Mutations in a minibinder against a DNA-packaging protein

Target, a DNA-packaging protein or one domain of it: MLEKVKKALRISNTAYDDEITDLIAAARDDLMIAGVLVEATTEVNPDPLITRAIVTYCKANFGYDNQEADRFHDAYVMLKQHLALSAEYRSPEVI

Starting binder: ANRYSNEEVIAIYAKAVDLLERLKKLVGEDSGVAELARKFFGPAEDAADDLIILLRVIASSLEDYAAQVSDEDKIARFRDLKSRTEALL

Folding the sequences together gives this model.
């Protein structure tokens, strides 16, 4: 996951690895809270939509002068809501 | 068990479809999914493929919701959203 996010952010060094790792964890937590089955993606069987949701979250939240942050946030929210509604992606233990 | 009412589900999908339709008008009505994906996800190698996957999953989910309800008005609303989603492909 870290390397996919770094590629999407166009980062080739390790200077931001801790920040990006924290953002990935925050994205996974936010998806779980929304009722998305984040365990559907693994290192062996990565899910493209869960991966895109995490990447889009990181694009919205990486750095503090991102003029496109609002657009990426809207894309992330739309993707999160759809995944939470889909029978394929929703957590079976939704309360 | 879904925590959203059918009306809430329709509203959520309607907002998503409306956003994508507005973005398609912004990039040009003759534009393909690749241009729409670059606007929606930003420039990325996989953006077009991921948007295609997303639109197909949305369409499938909308058909699943249509199949689960007996209210003809709600069936029509789900299928309208499905058709509009497929038109973006």
């Amino acid at each position: 996951m870290l390397e996919k996010v770094k590629k999407a952010l166009r980062i080739s060094n390790t200077a931001y690895d801790d920040e990006i790792t924290d953002l990935i964890a925050a994205a996974r937590d936010d998806l779980m809270i929304a009722g998305v089955l984040v365990e559907a993606t693994t290192e062996v069987n990565p899910d493209p939509l869960i991966t895109r949701a995490i990447v889009t979250y990181c694009k919205a939240n990486f750095g503090y002068d991102n003029q496109e942050a609002d657009r990426f946030h809207d894309a992330y929210v739309m993707l999160k809501q759809h995944l939470a509604l889909s029978a394929e992606y929703r957590s079976p233990e939704v309360i | 068990a879904n925590r959203y009412s059918n009306e809430e589900v329709i509203a959520i999908y309607a907002k998503a479809v409306d956003l994508l339709e507005r973005l398609k008008k912004l990039v040009g009505e003759d534009s393909g999914v690749a241009e729409l994906a670059r606007k929606f996800f930003g420039p990325a190698e996989d953006a077009a493929d991921d948007l295609i996957i997303l639109l197909r999953v949305i369409a499938s989910s909308l058909e699943d919701y249509a199949a689960q309800v007996s209210d003809e008005d709600k069936i029509a609303r789900f299928r309208d959203l499905k058709s509009r989603t497929e038109a973006l492909l």

Every structure and outcome here is a computed prediction, not a measurement from an assay.

1. A44D+L54F makes the modelled interaction much stronger than that of the starting binder. In a binder loop, Ala44 only grazes the target's Arg52 and Lys59, whereas the negatively charged Asp44 forms salt bridges with both. On helix 3, Phe54 puts a larger, aromatic side chain against the same target residues as Leu54: Leu49, Met78, Leu79 and His82. Binder Tyr13 loses its hydrogen bond to that histidine. Charge pairing and fuller packing could each explain the gain, and this variant becomes the parent, the design on which further mutations are made.

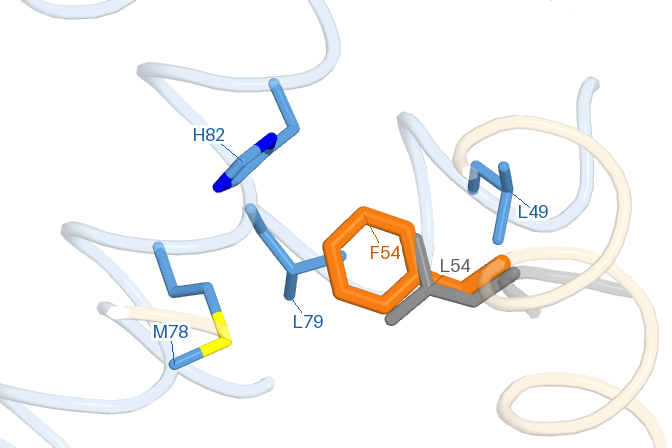
L54F with target Leu49, Met78, Leu79 and His82, showing the old side chain in gray, the new one in orange and target residues in blue. Throughout, dashed lines are the polar contacts of just the one model drawn; only those that persist from model to model count as bonds in the text.

2. I53W is predicted to be harmful and is not kept. Ile53, on helix 3, rests against the target's Pro48 and Leu49, but tryptophan retains only Leu49. Binder Val9 also loses touch with target Leu85. The broad indole ring probably fits this spot less well than a compact, branched side chain.

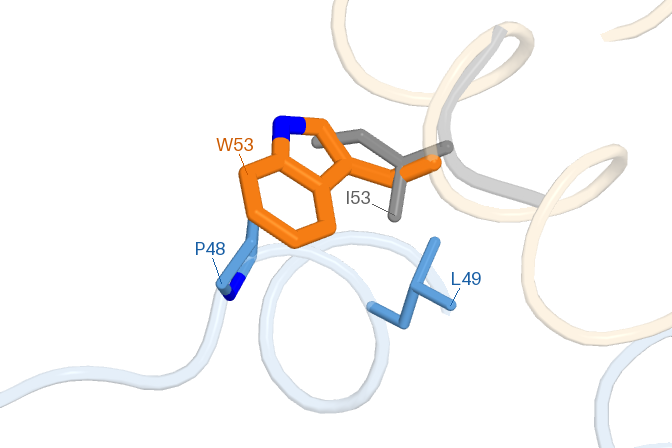
I53W with target Pro48 and Leu49.

3. The calculation disfavors L19T+I58R, so the parent stays. Thr19 on helix 1 still meets target Met78, and Arg58 on helix 3 still meets target His82. Around that histidine, however, binder Tyr13 trades packing for a hydrogen bond, Val57 gains contact and Ala16 loses it. Both mutations make nonpolar contact residues more polar, and either could carry the cost.

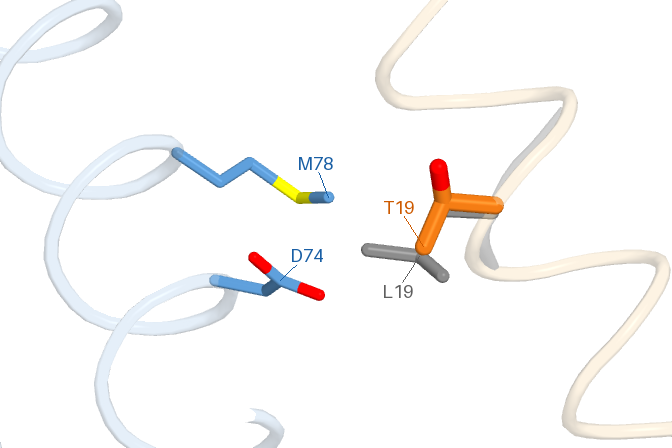
L19T with target Asp74 and Met78.

4. With D46Y, the modelled interaction gets much weaker, and the mutation is dropped. Asp46 on helix 3 makes only glancing contact with target Arg52. The variant cannot be placed reliably on the target, so it offers no contacts to interpret. Either the lost negative charge or the added bulk might be responsible.

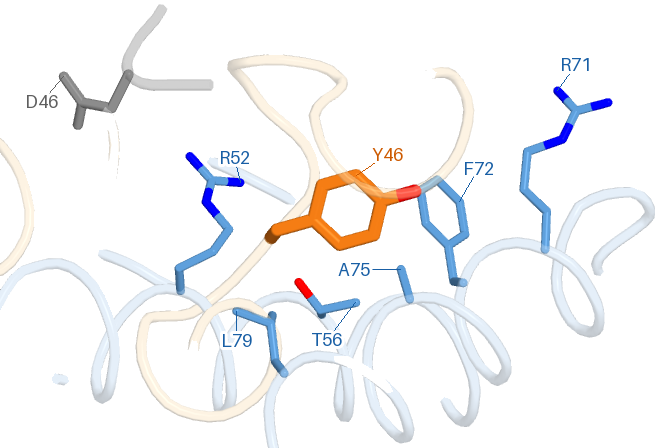
D46Y overlaid on the parent's pose, with target Arg52, Thr56, Arg71, Phe72, Ala75 and Leu79.

5. D46K is predicted to be harmless, though it does not displace the parent. Lysine skims target Arg52 much as aspartate does, and the loss of links from binder Val9 and Tyr65 to target Leu85 has little effect. Since even a charge reversal is tolerated, the trouble with tyrosine more likely lies in its rigid, bulky ring.

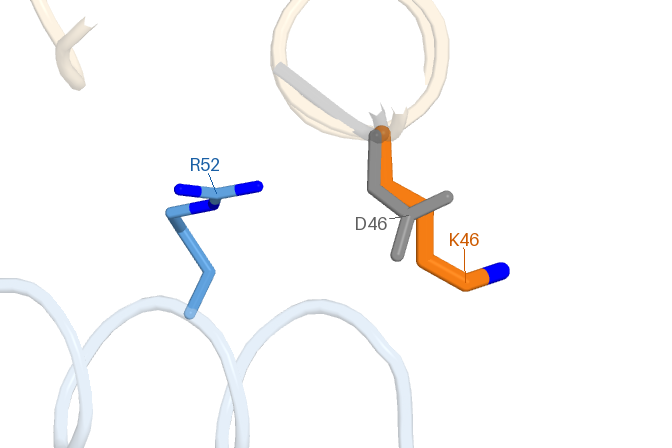
D46K with target Arg52.

6. F54R is strongly disfavored by the calculation and is discarded. Phe54 lies against the target's Leu49, Met78, Leu79 and His82, a largely hydrophobic patch, while the arginine variant has no dependable bound arrangement. A likely reason is that burying a charge strips away its water, and this patch offers no acidic partner in return.

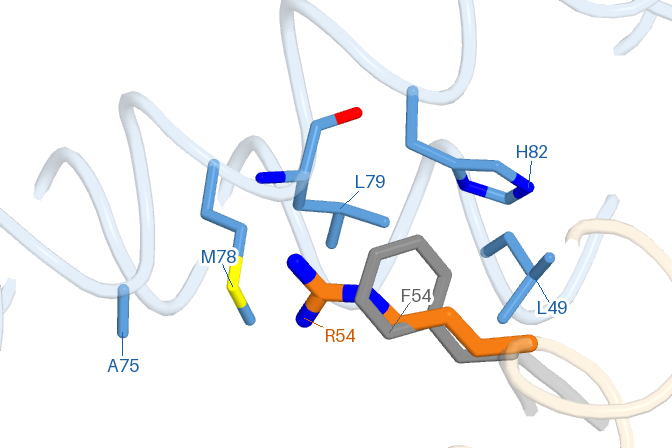
F54R with target Leu49, Ala75, Met78, Leu79 and His82.

7. The L26E+F40M variant is predicted to bind more tightly and becomes the parent. Position 26 on helix 1 makes no lasting contact with the target as either residue. On helix 2, Met40 covers target Ala75 and Met78 as Phe40 does. Nearby, binder Phe41 now reaches Ala75 and binder Asp44 lies against target Arg52, although binder Glu45 loses its salt bridge to target Lys7. Flexible methionine may let its neighbors settle, but its effect cannot be separated from that of Glu26.

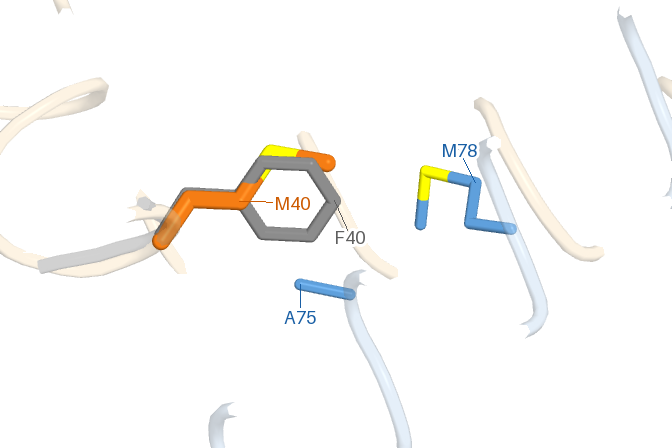
F40M with target Ala75 and Met78.

8. A1S is predicted to be helpful and is carried forward. At the binder's N-terminus, the parent's Ala1 has no persistent target contact, and Ser1 only brushes target Glu93. A hydroxyl suits an exposed position, but so faint a contact does not explain the gain.

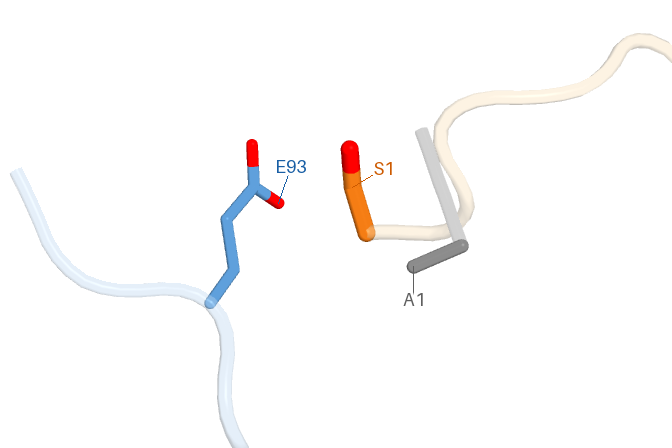
A1S with target Glu93, the earlier binder overlaid on the variant's pose.

9. M40V+D44Y makes the modelled interaction much weaker, leaving the parent in place. The shorter Val40 scarcely reaches target Ala75 and Met78, and binder Phe41 loses its contact with Ala75. Tyr44 lies against target Arg52 and hydrogen-bonds to it, but a neutral phenol cannot replace the salt bridges to Arg52 and Lys59. Packing and charge pairing are lost together, so this variant alone cannot say which matters.

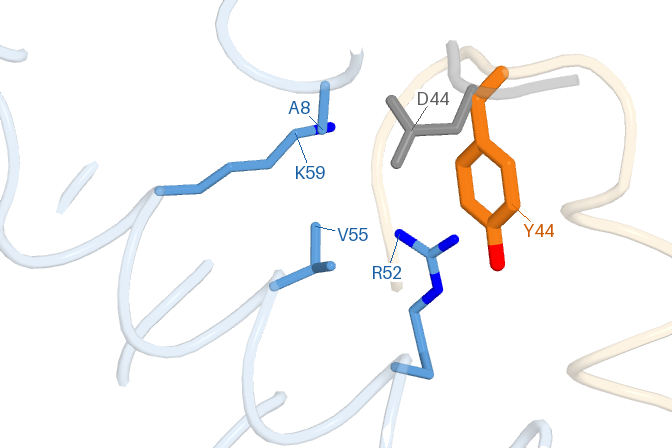
D44Y with target Ala8, Arg52, Val55 and Lys59.

10. M40V alone leaves predicted binding about the same and is not adopted. Valine sits at the edge of contact with target Phe72, Ala75 and Met78, while binder Leu19 and Phe41 lose their hold on Met78 and Ala75, respectively. That packing appears dispensable, which points to D44Y as the main cause of the previous variant's large loss.

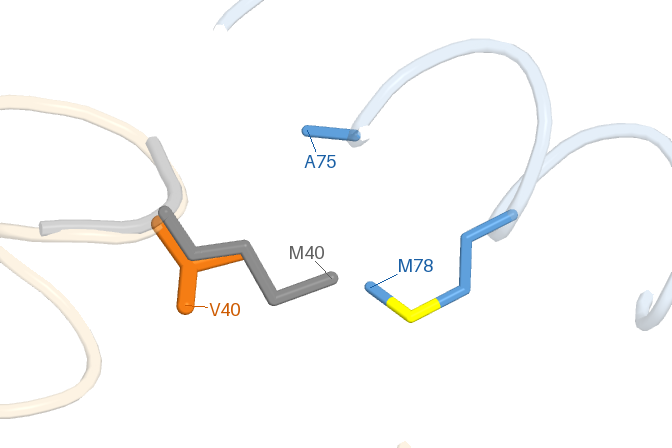
M40V with target Ala75 and Met78.

11. The K39Y+D44W variant is predicted to bind more weakly and is set aside. On helix 2, Tyr39 removes a positive charge from beside target Arg71, keeps the packing there and adds a backbone hydrogen bond. Trp44 leans on target Arg10, giving up the salt bridges to Arg52 and Lys59. Losing those pairs plausibly outweighs any relief from repulsion, though neither mutation is tested alone.

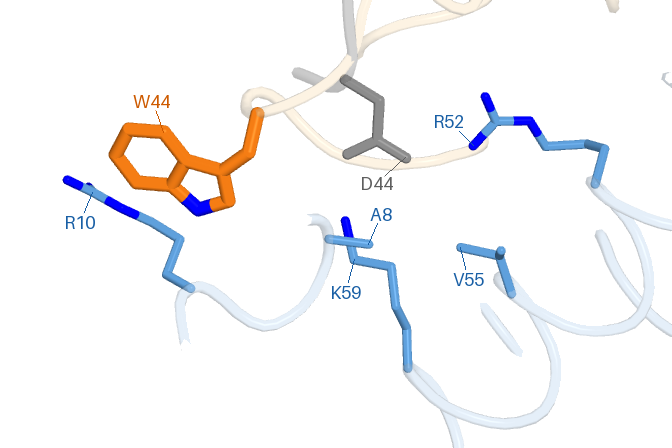
D44W with target Ala8, Arg10, Arg52, Val55 and Lys59.

12. M40F+I58Y is predicted to be harmful, and the parent is retained. Phe40 still touches target Ala75 and Met78, and Tyr58 still touches target His82. Elsewhere, binder Val9 regains target Leu85, but binder Leu20, Lys39 and Phe41 stop packing against target Met78, Arg71 and Ala75, respectively. One or both of the bulkier rings may hold other residues away from the surface.

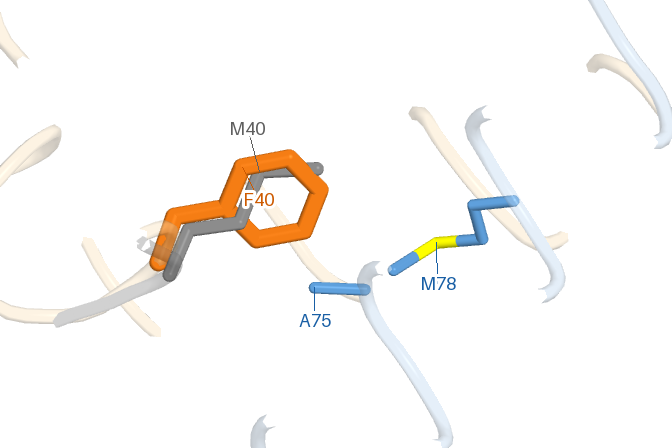
M40F with target Ala75 and Met78.

13. The modelled interaction gets weaker with M40V+F54L, which is not kept. Val40 again makes only marginal contact. Leu54 keeps target Leu49 and Leu79 but misses Met78 and His82, which phenylalanine reaches. Because M40V alone is neutral, the loss probably comes from position 54, where the aromatic ring seems to fill the patch better.

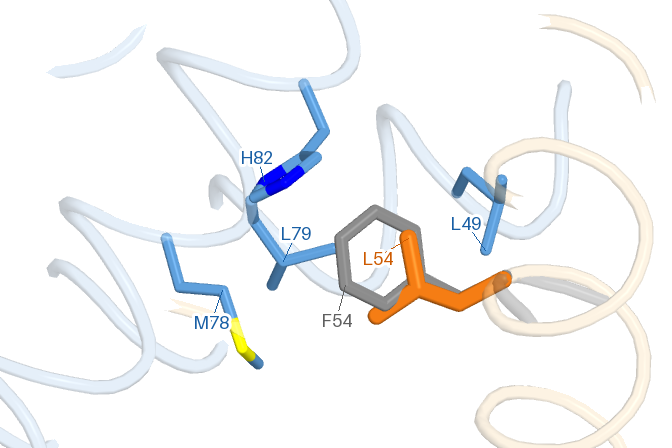
F54L with target Leu49, Met78, Leu79 and His82.

14. The calculation strongly disfavors I12L+F41N, so both mutations are dropped. In the parent, Ile12 on helix 1 contacts target Gln81 and Leu85. Phe41 on helix 2 nestles among target Arg52, Ala75 and Leu79, with a backbone hydrogen bond to Lys59. The variant's position on the target is too uncertain to read. Replacing a large nonpolar ring with a small amide is the more drastic change and the likelier cause, but I12L may contribute.

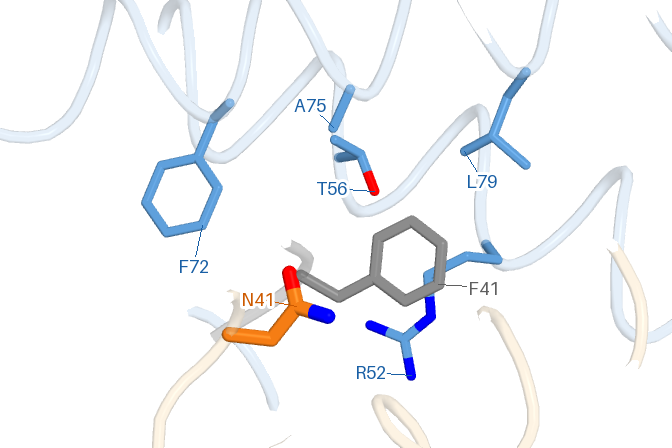
F41N overlaid on the parent's pose, with target Arg52, Thr56, Phe72, Ala75 and Leu79.

15. L19H makes little difference to the modelled interaction, and the parent keeps leucine. Histidine lies against target Met78 just as Leu19 does. This position apparently accepts some polarity, which hints, without proving it, that I58R is the costlier half of L19T+I58R.

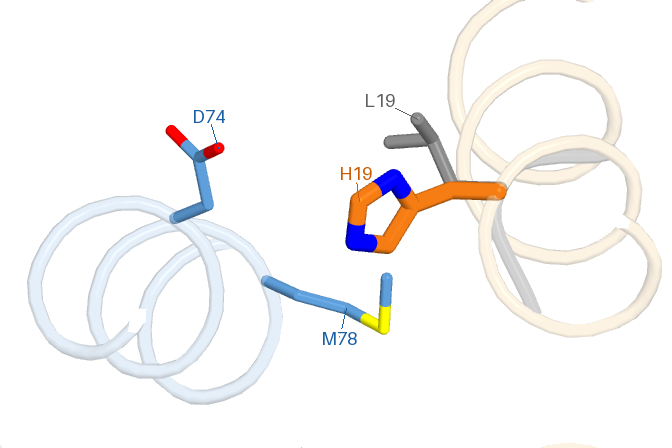
L19H with target Asp74 and Met78.

16. V57S is favored by the calculation and joins the parent. On helix 3, Val57 makes nonpolar contact with target Leu49 and Tyr89, whereas Ser57 sits against target His82 and hydrogen-bonds to it. Binder Tyr13 also gains a hydrogen bond to His82, and binder Tyr65 gains one to target Arg90, although binder Ala16 and Met40 lose some packing. A small polar side chain seems to suit the histidine ring, whose nitrogens can donate or accept hydrogen bonds.

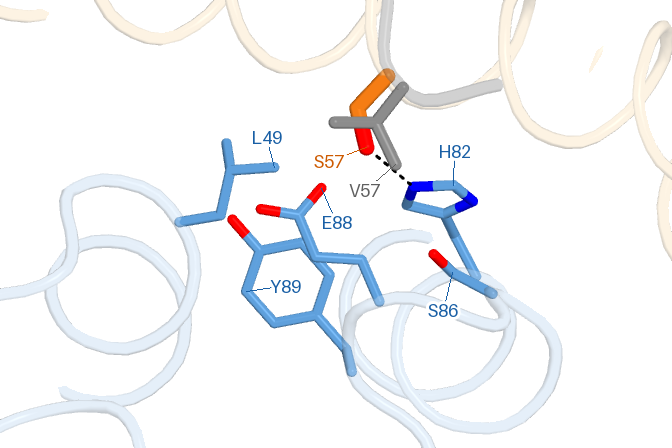
V57S with target Leu49, His82, Ser86, Glu88 and Tyr89.

17. N2A is predicted to be harmless but is not carried forward. Asn2, in the binder's N-terminal loop, lightly touches target Leu85 and Arg90, and alanine makes no consistent contact. The amide apparently contributes little.

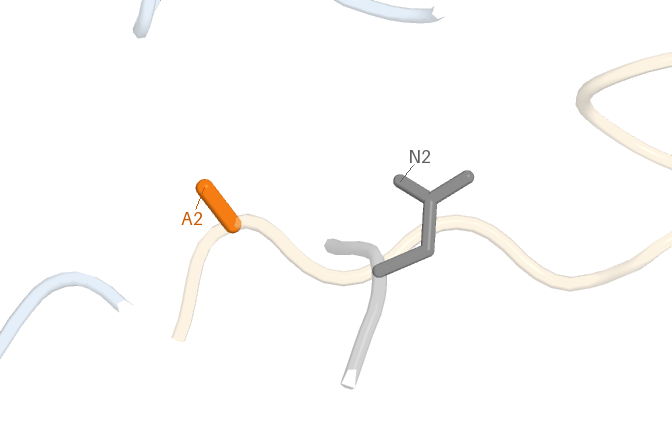
N2A, with the earlier binder overlaid on the variant's pose and no target residue near enough to draw.

18. F54R, now made on the parent carrying Ser57, is predicted to bind far more weakly and is rejected. Here Phe54 spans target Met78, Leu79 and His82, while Arg54 retains only Leu79. Binder Leu19 and Phe41 also lose target Met78 and Leu79, respectively, and a new contact between binder Pro43 and target Arg10 does not compensate. This again suggests that the hydrophobic patch accommodates a charge poorly.

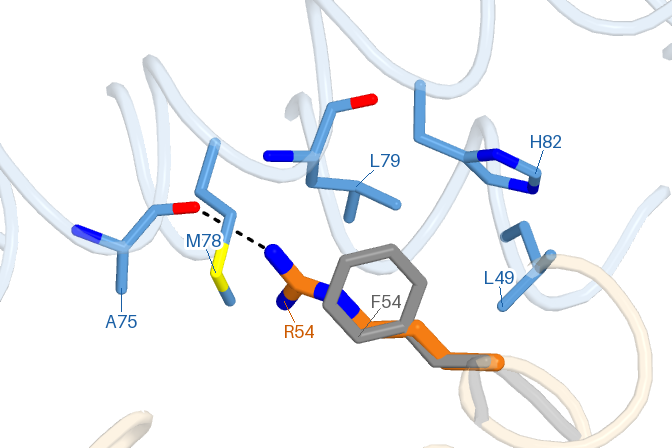
F54R with target Leu49, Ala75, Met78, Leu79 and His82.

19. With S57N, predicted binding is essentially unchanged, so serine stays. Asn57 preserves the packing and hydrogen bond with target His82, and adds contact with target Leu49 and a hydrogen bond to target Glu88. The additions bring no clear benefit, suggesting that the shared bond to histidine is the useful feature.

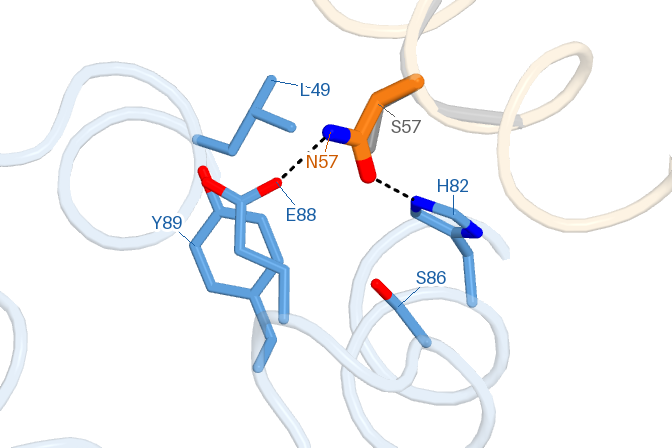
S57N with target Leu49, His82, Ser86, Glu88 and Tyr89.

The best design overall is variant 16, which carries A1S+L26E+F40M+A44D+L54F+V57S. Its interface is modelled with confidence, and it is predicted to bind far more tightly than the starting binder.

Final binder: SNRYSNEEVIAIYAKAVDLLERLKKEVGEDSGVAELARKMFGPDEDAADDLIIFLRSIASSLEDYAAQVSDEDKIARFRDLKSRTEALL

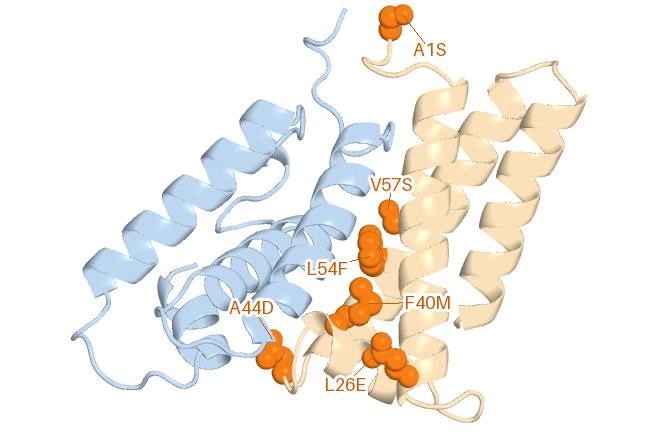
The final complex, with the target in pale blue, the binder in pale orange and side chains that differ from the start as orange spheres.

Against this target, the predictions favor a binder with a hydrophobic center flanked by matched polar groups. At the center, they prefer phenylalanine at binder position 54, against target Met78, Leu79 and His82. Binder Phe41, over target Arg52, Ala75 and Leu79, probably matters too, although it is never mutated alone. Alongside, they favor an acidic side chain at binder position 44 to pair with target Arg52 and Lys59, and a small hydrogen-bonding one, serine or asparagine, at position 57 to meet target His82. Serine at position 1 is also favored, for no evident structural reason.

The calculation tolerates alanine at binder position 2, histidine at 19, valine at 40 and lysine at 46. It argues against arginine at 54, tyrosine at 46 and tryptophan in place of the compact Ile53. On the less direct evidence of paired mutations, it also favors keeping Ile58 and avoiding a small polar residue at 41 or an aromatic ring in place of Asp44.